Editing a minibinder against a glutaredoxin domain

Our target is a glutaredoxin domain-containing protein from Asteroideae.

Target sequence: MSNTKIDDSFSDQWQQWAALSFGYQTALRVKNMVFERPVVVFSKSSCILSHTVKSLFNDFGVNPTIYELDEIARGREIEQALSVLGCSTLPTVFIGGELVGGANEIMSLQLKSGLKPMLIRAGALWV

Starting binder, 65 residues: NNESADKLIMILAKSATKAAEIPDVDEEDLDEFEEILEEIVKKTGDPRAKHVLKIFKKIKKKKQQ

This is the structural model for those sequences.
């Protein structure tokens, strides 16, 4: 766990989220998943937009960590928890442990040339 | 006019054609992808994005038959 003031604020947000999602264990699981790798995508199998987002990251040379919620244990609980965080659609994307949003937010970032700098800051892409 | 928009439009084109290859694609996924294509057309005004949207609408109609 990081030792900055941002981490303290983020820790408070995760605790508040856990209370709202009615599952401390689910919130802890999601926190661990999104901080373990630089780019994490929560998805469903057979989703066109998940393929699009994956392809966009792959074009940068970034291989995102993808969790297919219809194929993992307690995936429905994770999906519900993400909805409480404010992202009710899949795919849901985290970069550097921070929620970016869904496909629309990722594509908006790409149009504004903001996605590459975010990937660099998260250590997913080097220059 | 930028490389970022060019890249996105090309990837959207590939995803649109891949939709034809997914045998059990959800109708809601098709609707959501179309909405995103429409938004990209609106934001960019790019004729290539308009063409991708037109092609995707044909693929969607074939999937619904």

Every structure and every effect on binding here comes from computation, not experiment.

We begin with I11V, which is predicted to leave binding about unchanged. In the binder's first helix, I11 rests against the target's T52, S55, L56 and D59. Valine, one carbon shorter, keeps all but D59, so that extra reach seems dispensable. The starting design remains the baseline.

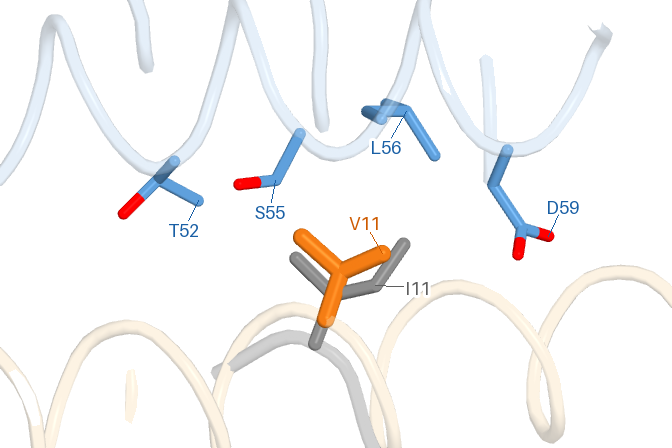
I11V beside the target's T52, S55, L56 and D59, with the old side chain gray, the new one orange and target residues blue, as in all close-ups. Here and below, any dashes link polar atoms that lie close in one sampled model; some don't hold up in repeat predictions, and the text doesn't count them.

Should we make I22H, recognition of the target is expected to deteriorate. From the binder's loop, I22 only grazes the target's S46 and I48, and histidine finds no lasting contact. A polar ring may suit the greasy I48 poorly. We keep isoleucine.

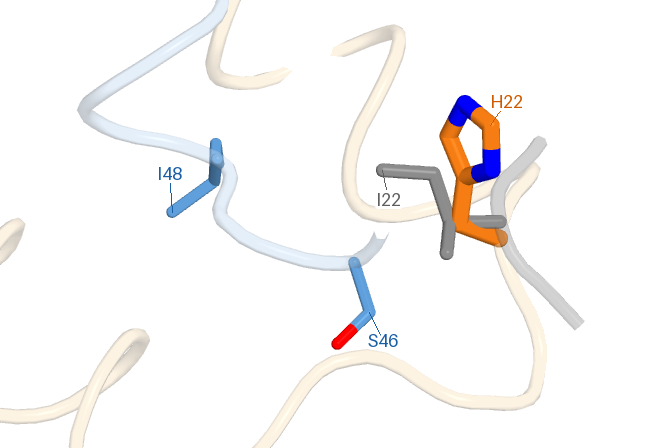
I22H near the target's S46 and I48.

Next comes D29A/F33R/K43R, probably a far worse binder. All three positions lie in the binder's second helix. D29 brushed the target's S46, C47 and I48, F33 lay against its I48 and L49, and the binder's K43 touched L111 and hydrogen-bonded to S108. The variant cannot be placed reliably on the target. A charge in that hydrophobic contact at 33 is a plausible culprit, but we cannot separate the edits, and we keep none.

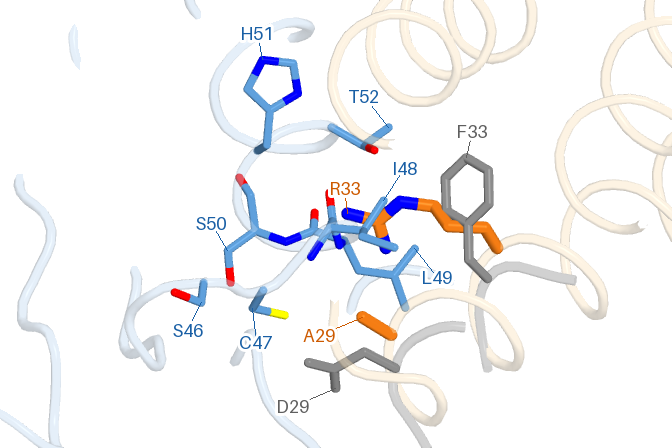
F33R and D29A, laid onto the earlier design's pose, by the target's S46 through T52.

With K7R, predicted affinity holds about steady. K7, in the first helix, touches the target's L56 and D59 and forms a salt bridge with D59. Arginine keeps just the bridge, which suggests that either positive side chain will serve. The baseline stands.

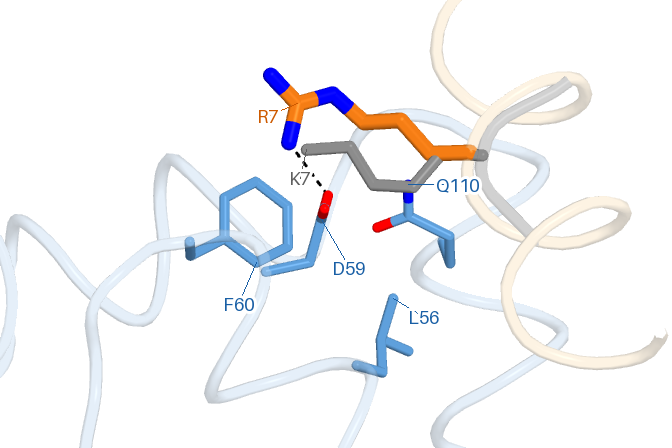
K7R with the target's L56, D59, F60 and Q110.

If F33V goes ahead, the baseline is predicted to be the better binder by far. Phenylalanine covers the target's I48 and L49, while valine reaches only L49. The binder's A19 and I36 also lose their contacts with I48 and L49, respectively, though its E32 gains one with N104. A large side chain here seems to seat the whole patch, so F33 stays.

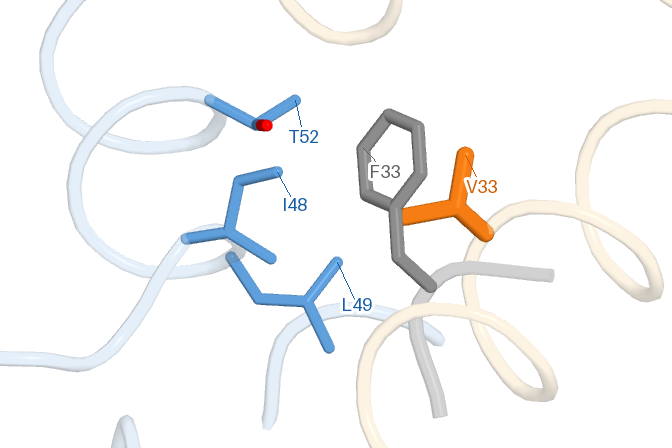
F33V against the target's I48, L49 and T52.

Swapping in A19E gives a weaker binder in the model. Alanine and glutamate both touch the target's I48 from the first helix, so the contacts alone do not explain the loss. Perhaps a carboxylate pays to shed water beside that hydrocarbon side chain. We leave this edit behind.

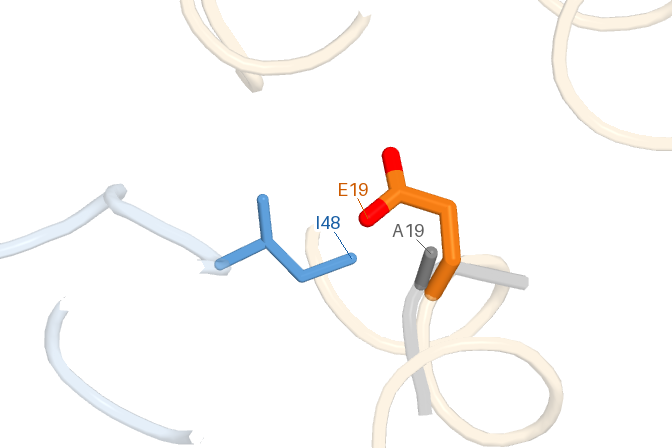
A19E next to the target's I48.

Against the baseline, L12K/A19N/E39Y is predicted to bind far more poorly. The binder's L12, in the first helix, skimmed the target's T52 and M107, A19 met I48, and E39, in the second helix, had no regular partner. No dependable bound structure emerges. Charged or polar groups at 12 and 19 may disturb a nonpolar face, but no single edit can be blamed, and all three are dropped.

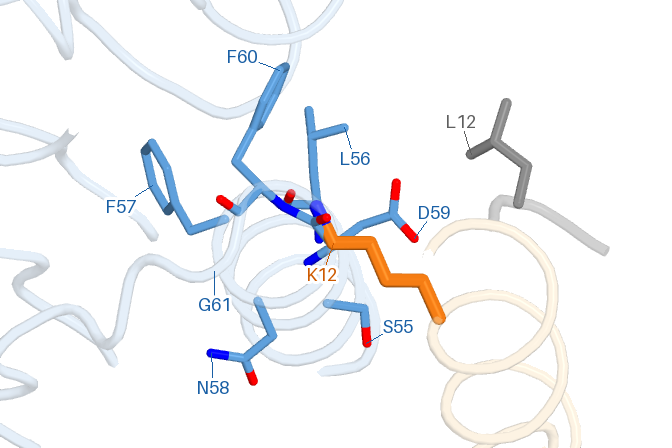
L12K, laid onto the earlier design's pose, with the target's S55 through G61.

Should we make N1S/S4A/E32V, predicted recognition improves. At the binder's tip, N1 had no stable contact, whereas S1 makes a hydrogen bond, involving backbone, with the target's S113. In the first helix, A4 keeps serine's backbone hydrogen bond to the target's Q110, gives up its packing there, and touches S113 instead of hydrogen-bonding to it. In the second helix, V32 meets the target's L49 as glutamate did, but without the charge.

Elsewhere, the binder's D26 and D29 gain salt bridges to the target's K44 and I22 settles against I48, while I11 leaves T52 and I36 leaves L49. Alanine's liking for helices and valine's nonpolar surface could both help, but the credit belongs to the set. This design becomes the baseline.

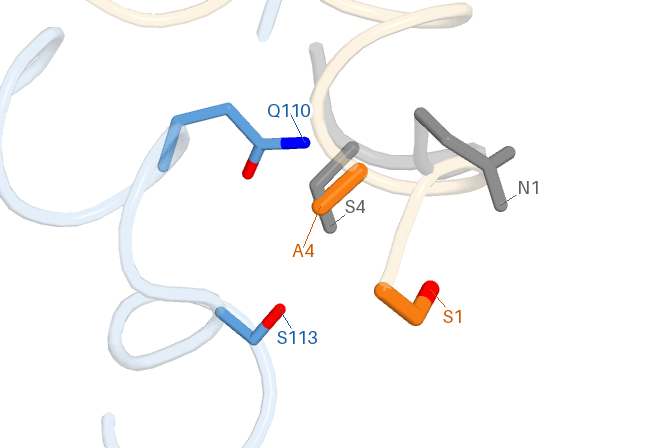
S4A and N1S by the target's Q110 and S113.

Now take L8V/D29G/F33W, probably a worse binder. Valine keeps the contacts that L8 makes from the first helix to the target's M107, Q110 and L111. Glycine loses D29's bridge to K44 and only brushes L49. Tryptophan holds the target's L49 and T52 and reaches A103 and M107, but lets go of I48. The binder's tip also loses its contacts with S113. Touching more residues from position 33 does not guarantee a better design, and we keep none of these edits.

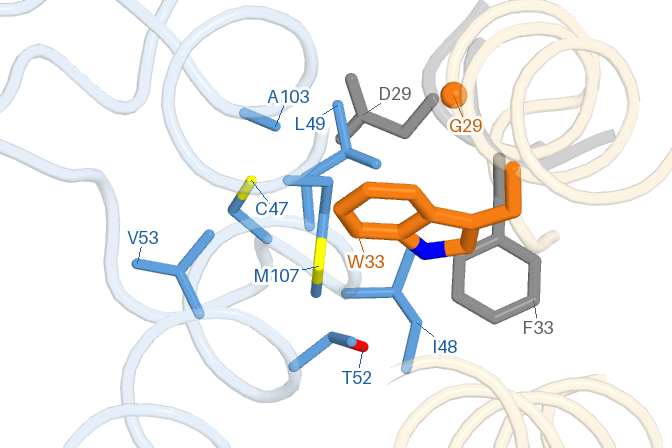
F33W and D29G among the target's C47, I48, L49, T52, A103 and M107.

We return to I11V on the new baseline, and computed affinity holds about steady. Valine again gives up the target's D59 while keeping S55 and L56. Both branched side chains appear adequate, and isoleucine stays.

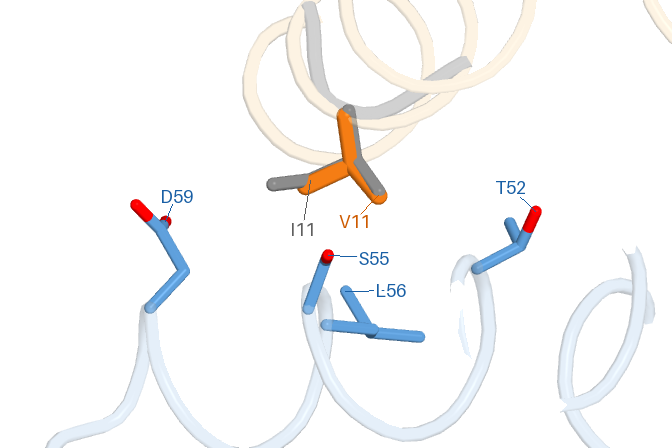
I11V with the target's T52, S55, L56 and D59.

If A4G goes ahead, we expect the baseline to outperform it by a wide margin. The backbone hydrogen bond to the target's Q110 survives, but the contact with S113 goes, as do both distant bridges to K44. Glycine has no side chain to offer and may loosen the start of the helix. We keep alanine.

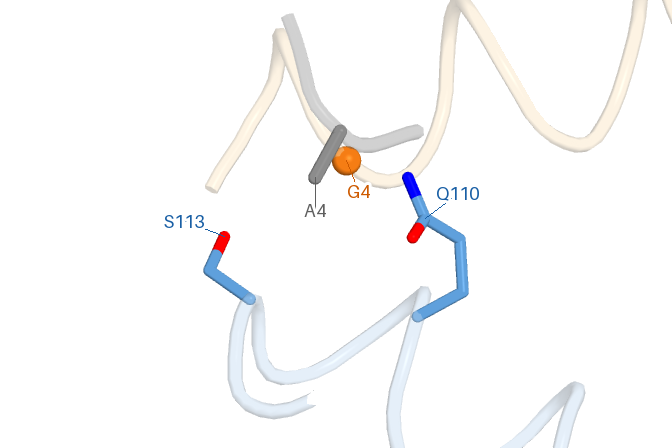
A4G beside the target's Q110 and S113.

Swapping in A5G/A19S/D29Q is predicted to weaken binding. Position 5, in the first helix, grazes the target's L111 before and after, while S19 has only slight contact with I48, where alanine sat firmly. Q29 trades the K44 bridge for contacts with the target's C47 and I48 and hydrogen bonds to the backbone of L49 and L90, and still touches L49. Meanwhile, the binder's K7 loses L56 and F60, and its S15 loses a hydrogen bond to H51. A less well seated first helix may outweigh the new bonds. The baseline stays.

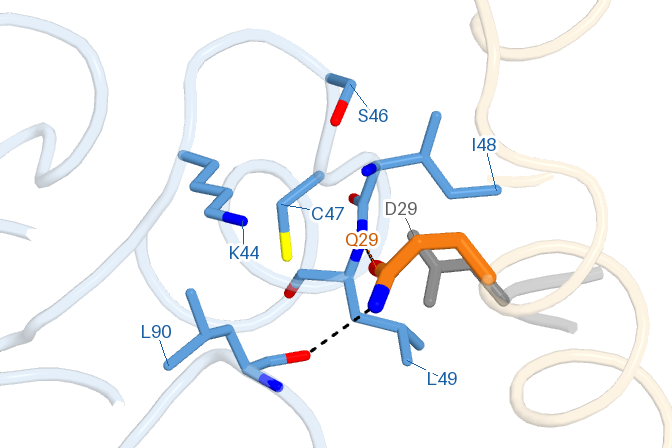
D29Q among the target's K44, S46, C47, I48, L49 and L90.

Against the baseline, L8F/F33V/E35D is predicted to leave a much poorer binder. L8 fitted against the target's M107, Q110 and L111, F33 covered I48, L49 and T52, and E35, in the second helix, made no consistent contact. The variant's position on the target is too uncertain to read. F33V was costly alone on the starting design and may be enough here, so we learn little about the other two edits. All are set aside.

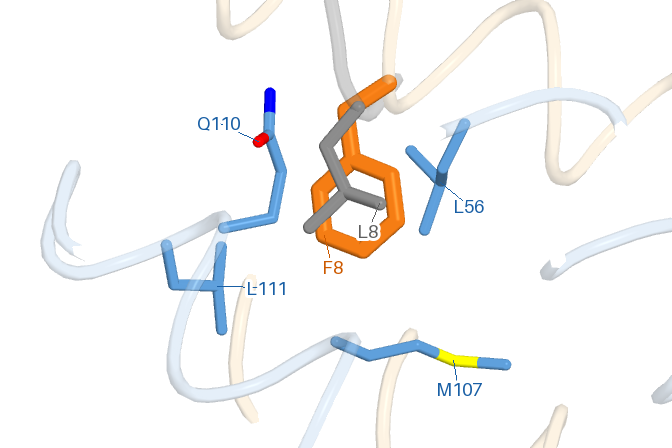
L8F near the target's L56, M107, Q110 and L111.

Should we make K18V, predicted recognition continues much as before. From the first helix, lysine leans on the target's H51, and valine touches both H51 and I48. The charge seems unnecessary, yet the added contact brings no clear gain, so K18 remains.

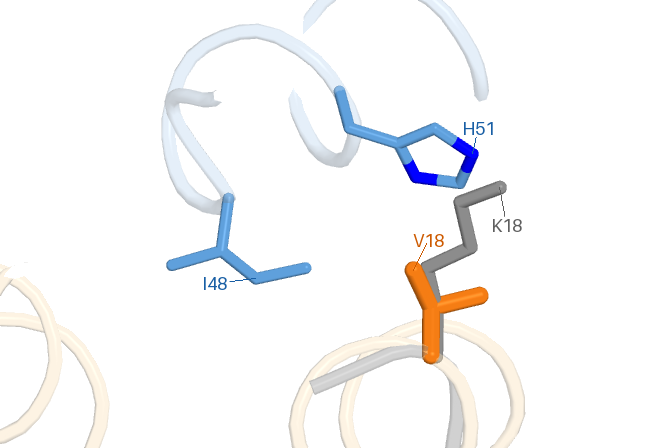
K18V by the target's I48 and H51.

Then there is I22M, probably a better binder. Isoleucine by now rests on the target's S46 and I48, and methionine keeps both and adds C47, although the binder's S15 loses its hydrogen bond to H51. A longer, flexible, nonpolar chain seems to follow this surface well, where histidine earlier found no hold. We carry I22M forward as the baseline.

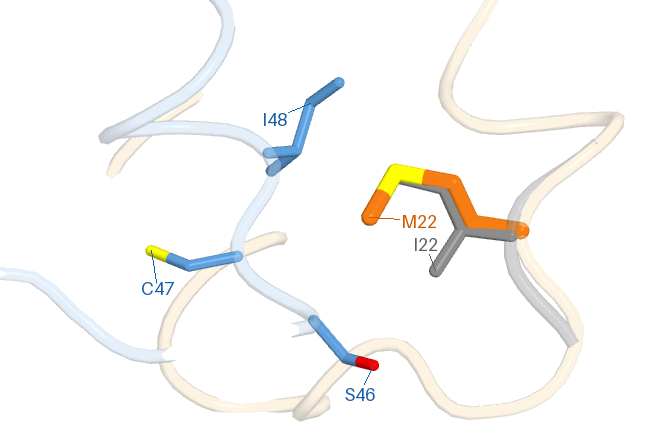
I22M against the target's S46, C47 and I48.

With D26P, predicted affinity falls sharply. This loop aspartate forms a salt bridge with the target's K44, while proline merely brushes S46. The binder's M22 also loses C47, and its D29 loses K44 and L49. The cause could be the missing charge or proline's constraint on the backbone. We keep aspartate.

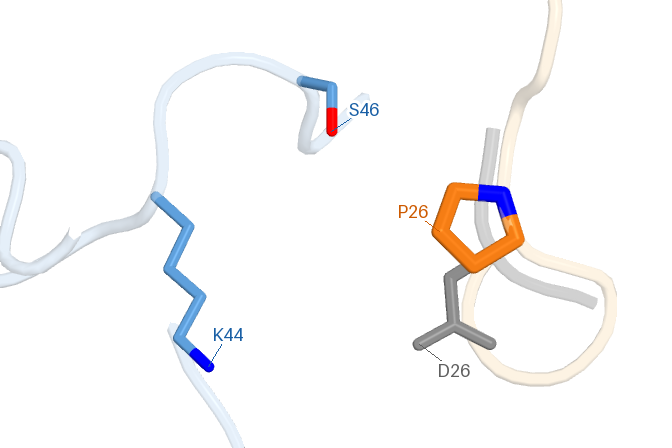
D26P near the target's K44 and S46.

If D26Q goes ahead, the baseline is expected to be roughly matched. Glutamine also gives up the salt bridge, only skimming the target's K44 and S46, and the binder's L8 loses L111. So this bridge looks dispensable, and proline's cost more likely came from reshaping the loop and displacing its neighbors. The baseline is unchanged.

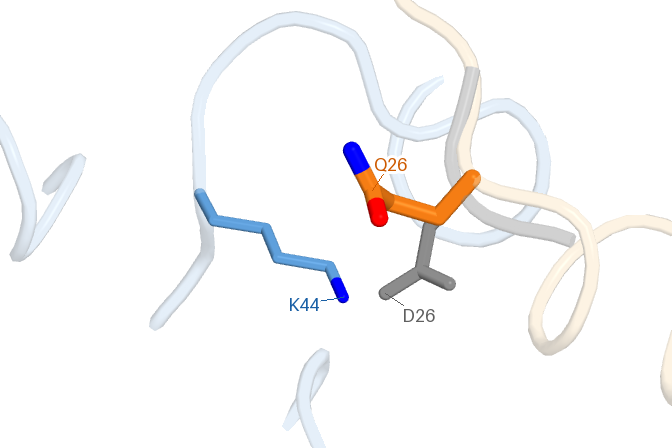
D26Q beside the target's K44.

Swapping in A4M/F33L/I36V leaves an about equally good binder in the model. M4 keeps alanine's contacts with the target's Q110 and S113. L33 retains I48, L49 and T52 and adds M107, while V36, in the second helix, keeps M107 but loses A103 and N104. Both bridges to the target's K44 go, and the binder's D29, V32 and E39 gain contacts with I48, N104 and L111, respectively. Leucine seems long enough to cover the patch that valine at 33 could not, though gains and losses may cancel. We do not adopt these edits.

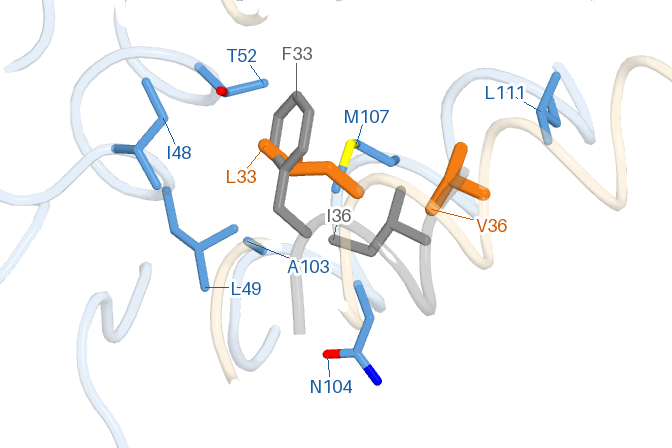
F33L and I36V with the target's I48, L49, T52, A103, N104, M107 and L111.

The best design overall is therefore N1S/S4A/I22M/E32V, predicted to bind better than the start, with a confidently modelled interface.

Final sequence: SNEAADKLIMILAKSATKAAEMPDVDEEDLDVFEEILEEIVKKTGDPRAKHVLKIFKKIKKKKQQ

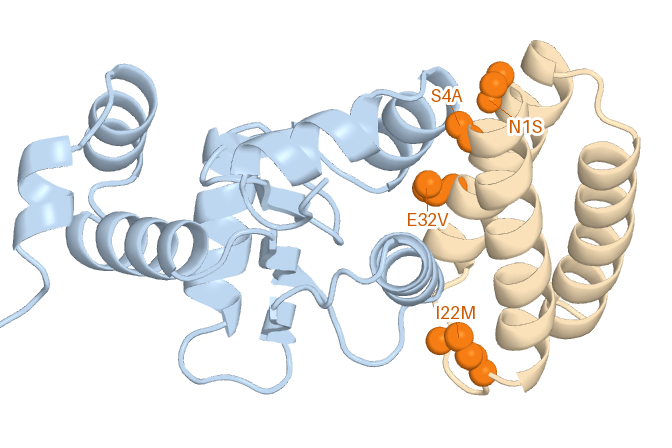
The final complex, with the target pale blue, the binder pale orange and side chains that differ from the start as orange spheres.

So what does this target want? The predictions favor nonpolar cover for its I48 and L49: a large hydrophobic side chain at binder position 33, phenylalanine or perhaps leucine, with small alanine at 19 and flexible methionine at 22. Valine at 32 fits that picture, though it was never tried alone. Along the target's S55, L56 and D59, they accept isoleucine or valine at 11 and lysine or arginine at 7. The binder's A4, L8, I36, I40 and K43 cover the target's stretch from A103 to S113, with a real side chain favored at 4.

The salt bridges to the target's K44 appear optional, as does the charge at binder position 18. What the predictions advise against is shrinking 33 to valine, placing glutamate at 19 or histidine at 22, and unsettling the backbone with glycine at 4 or proline at 26.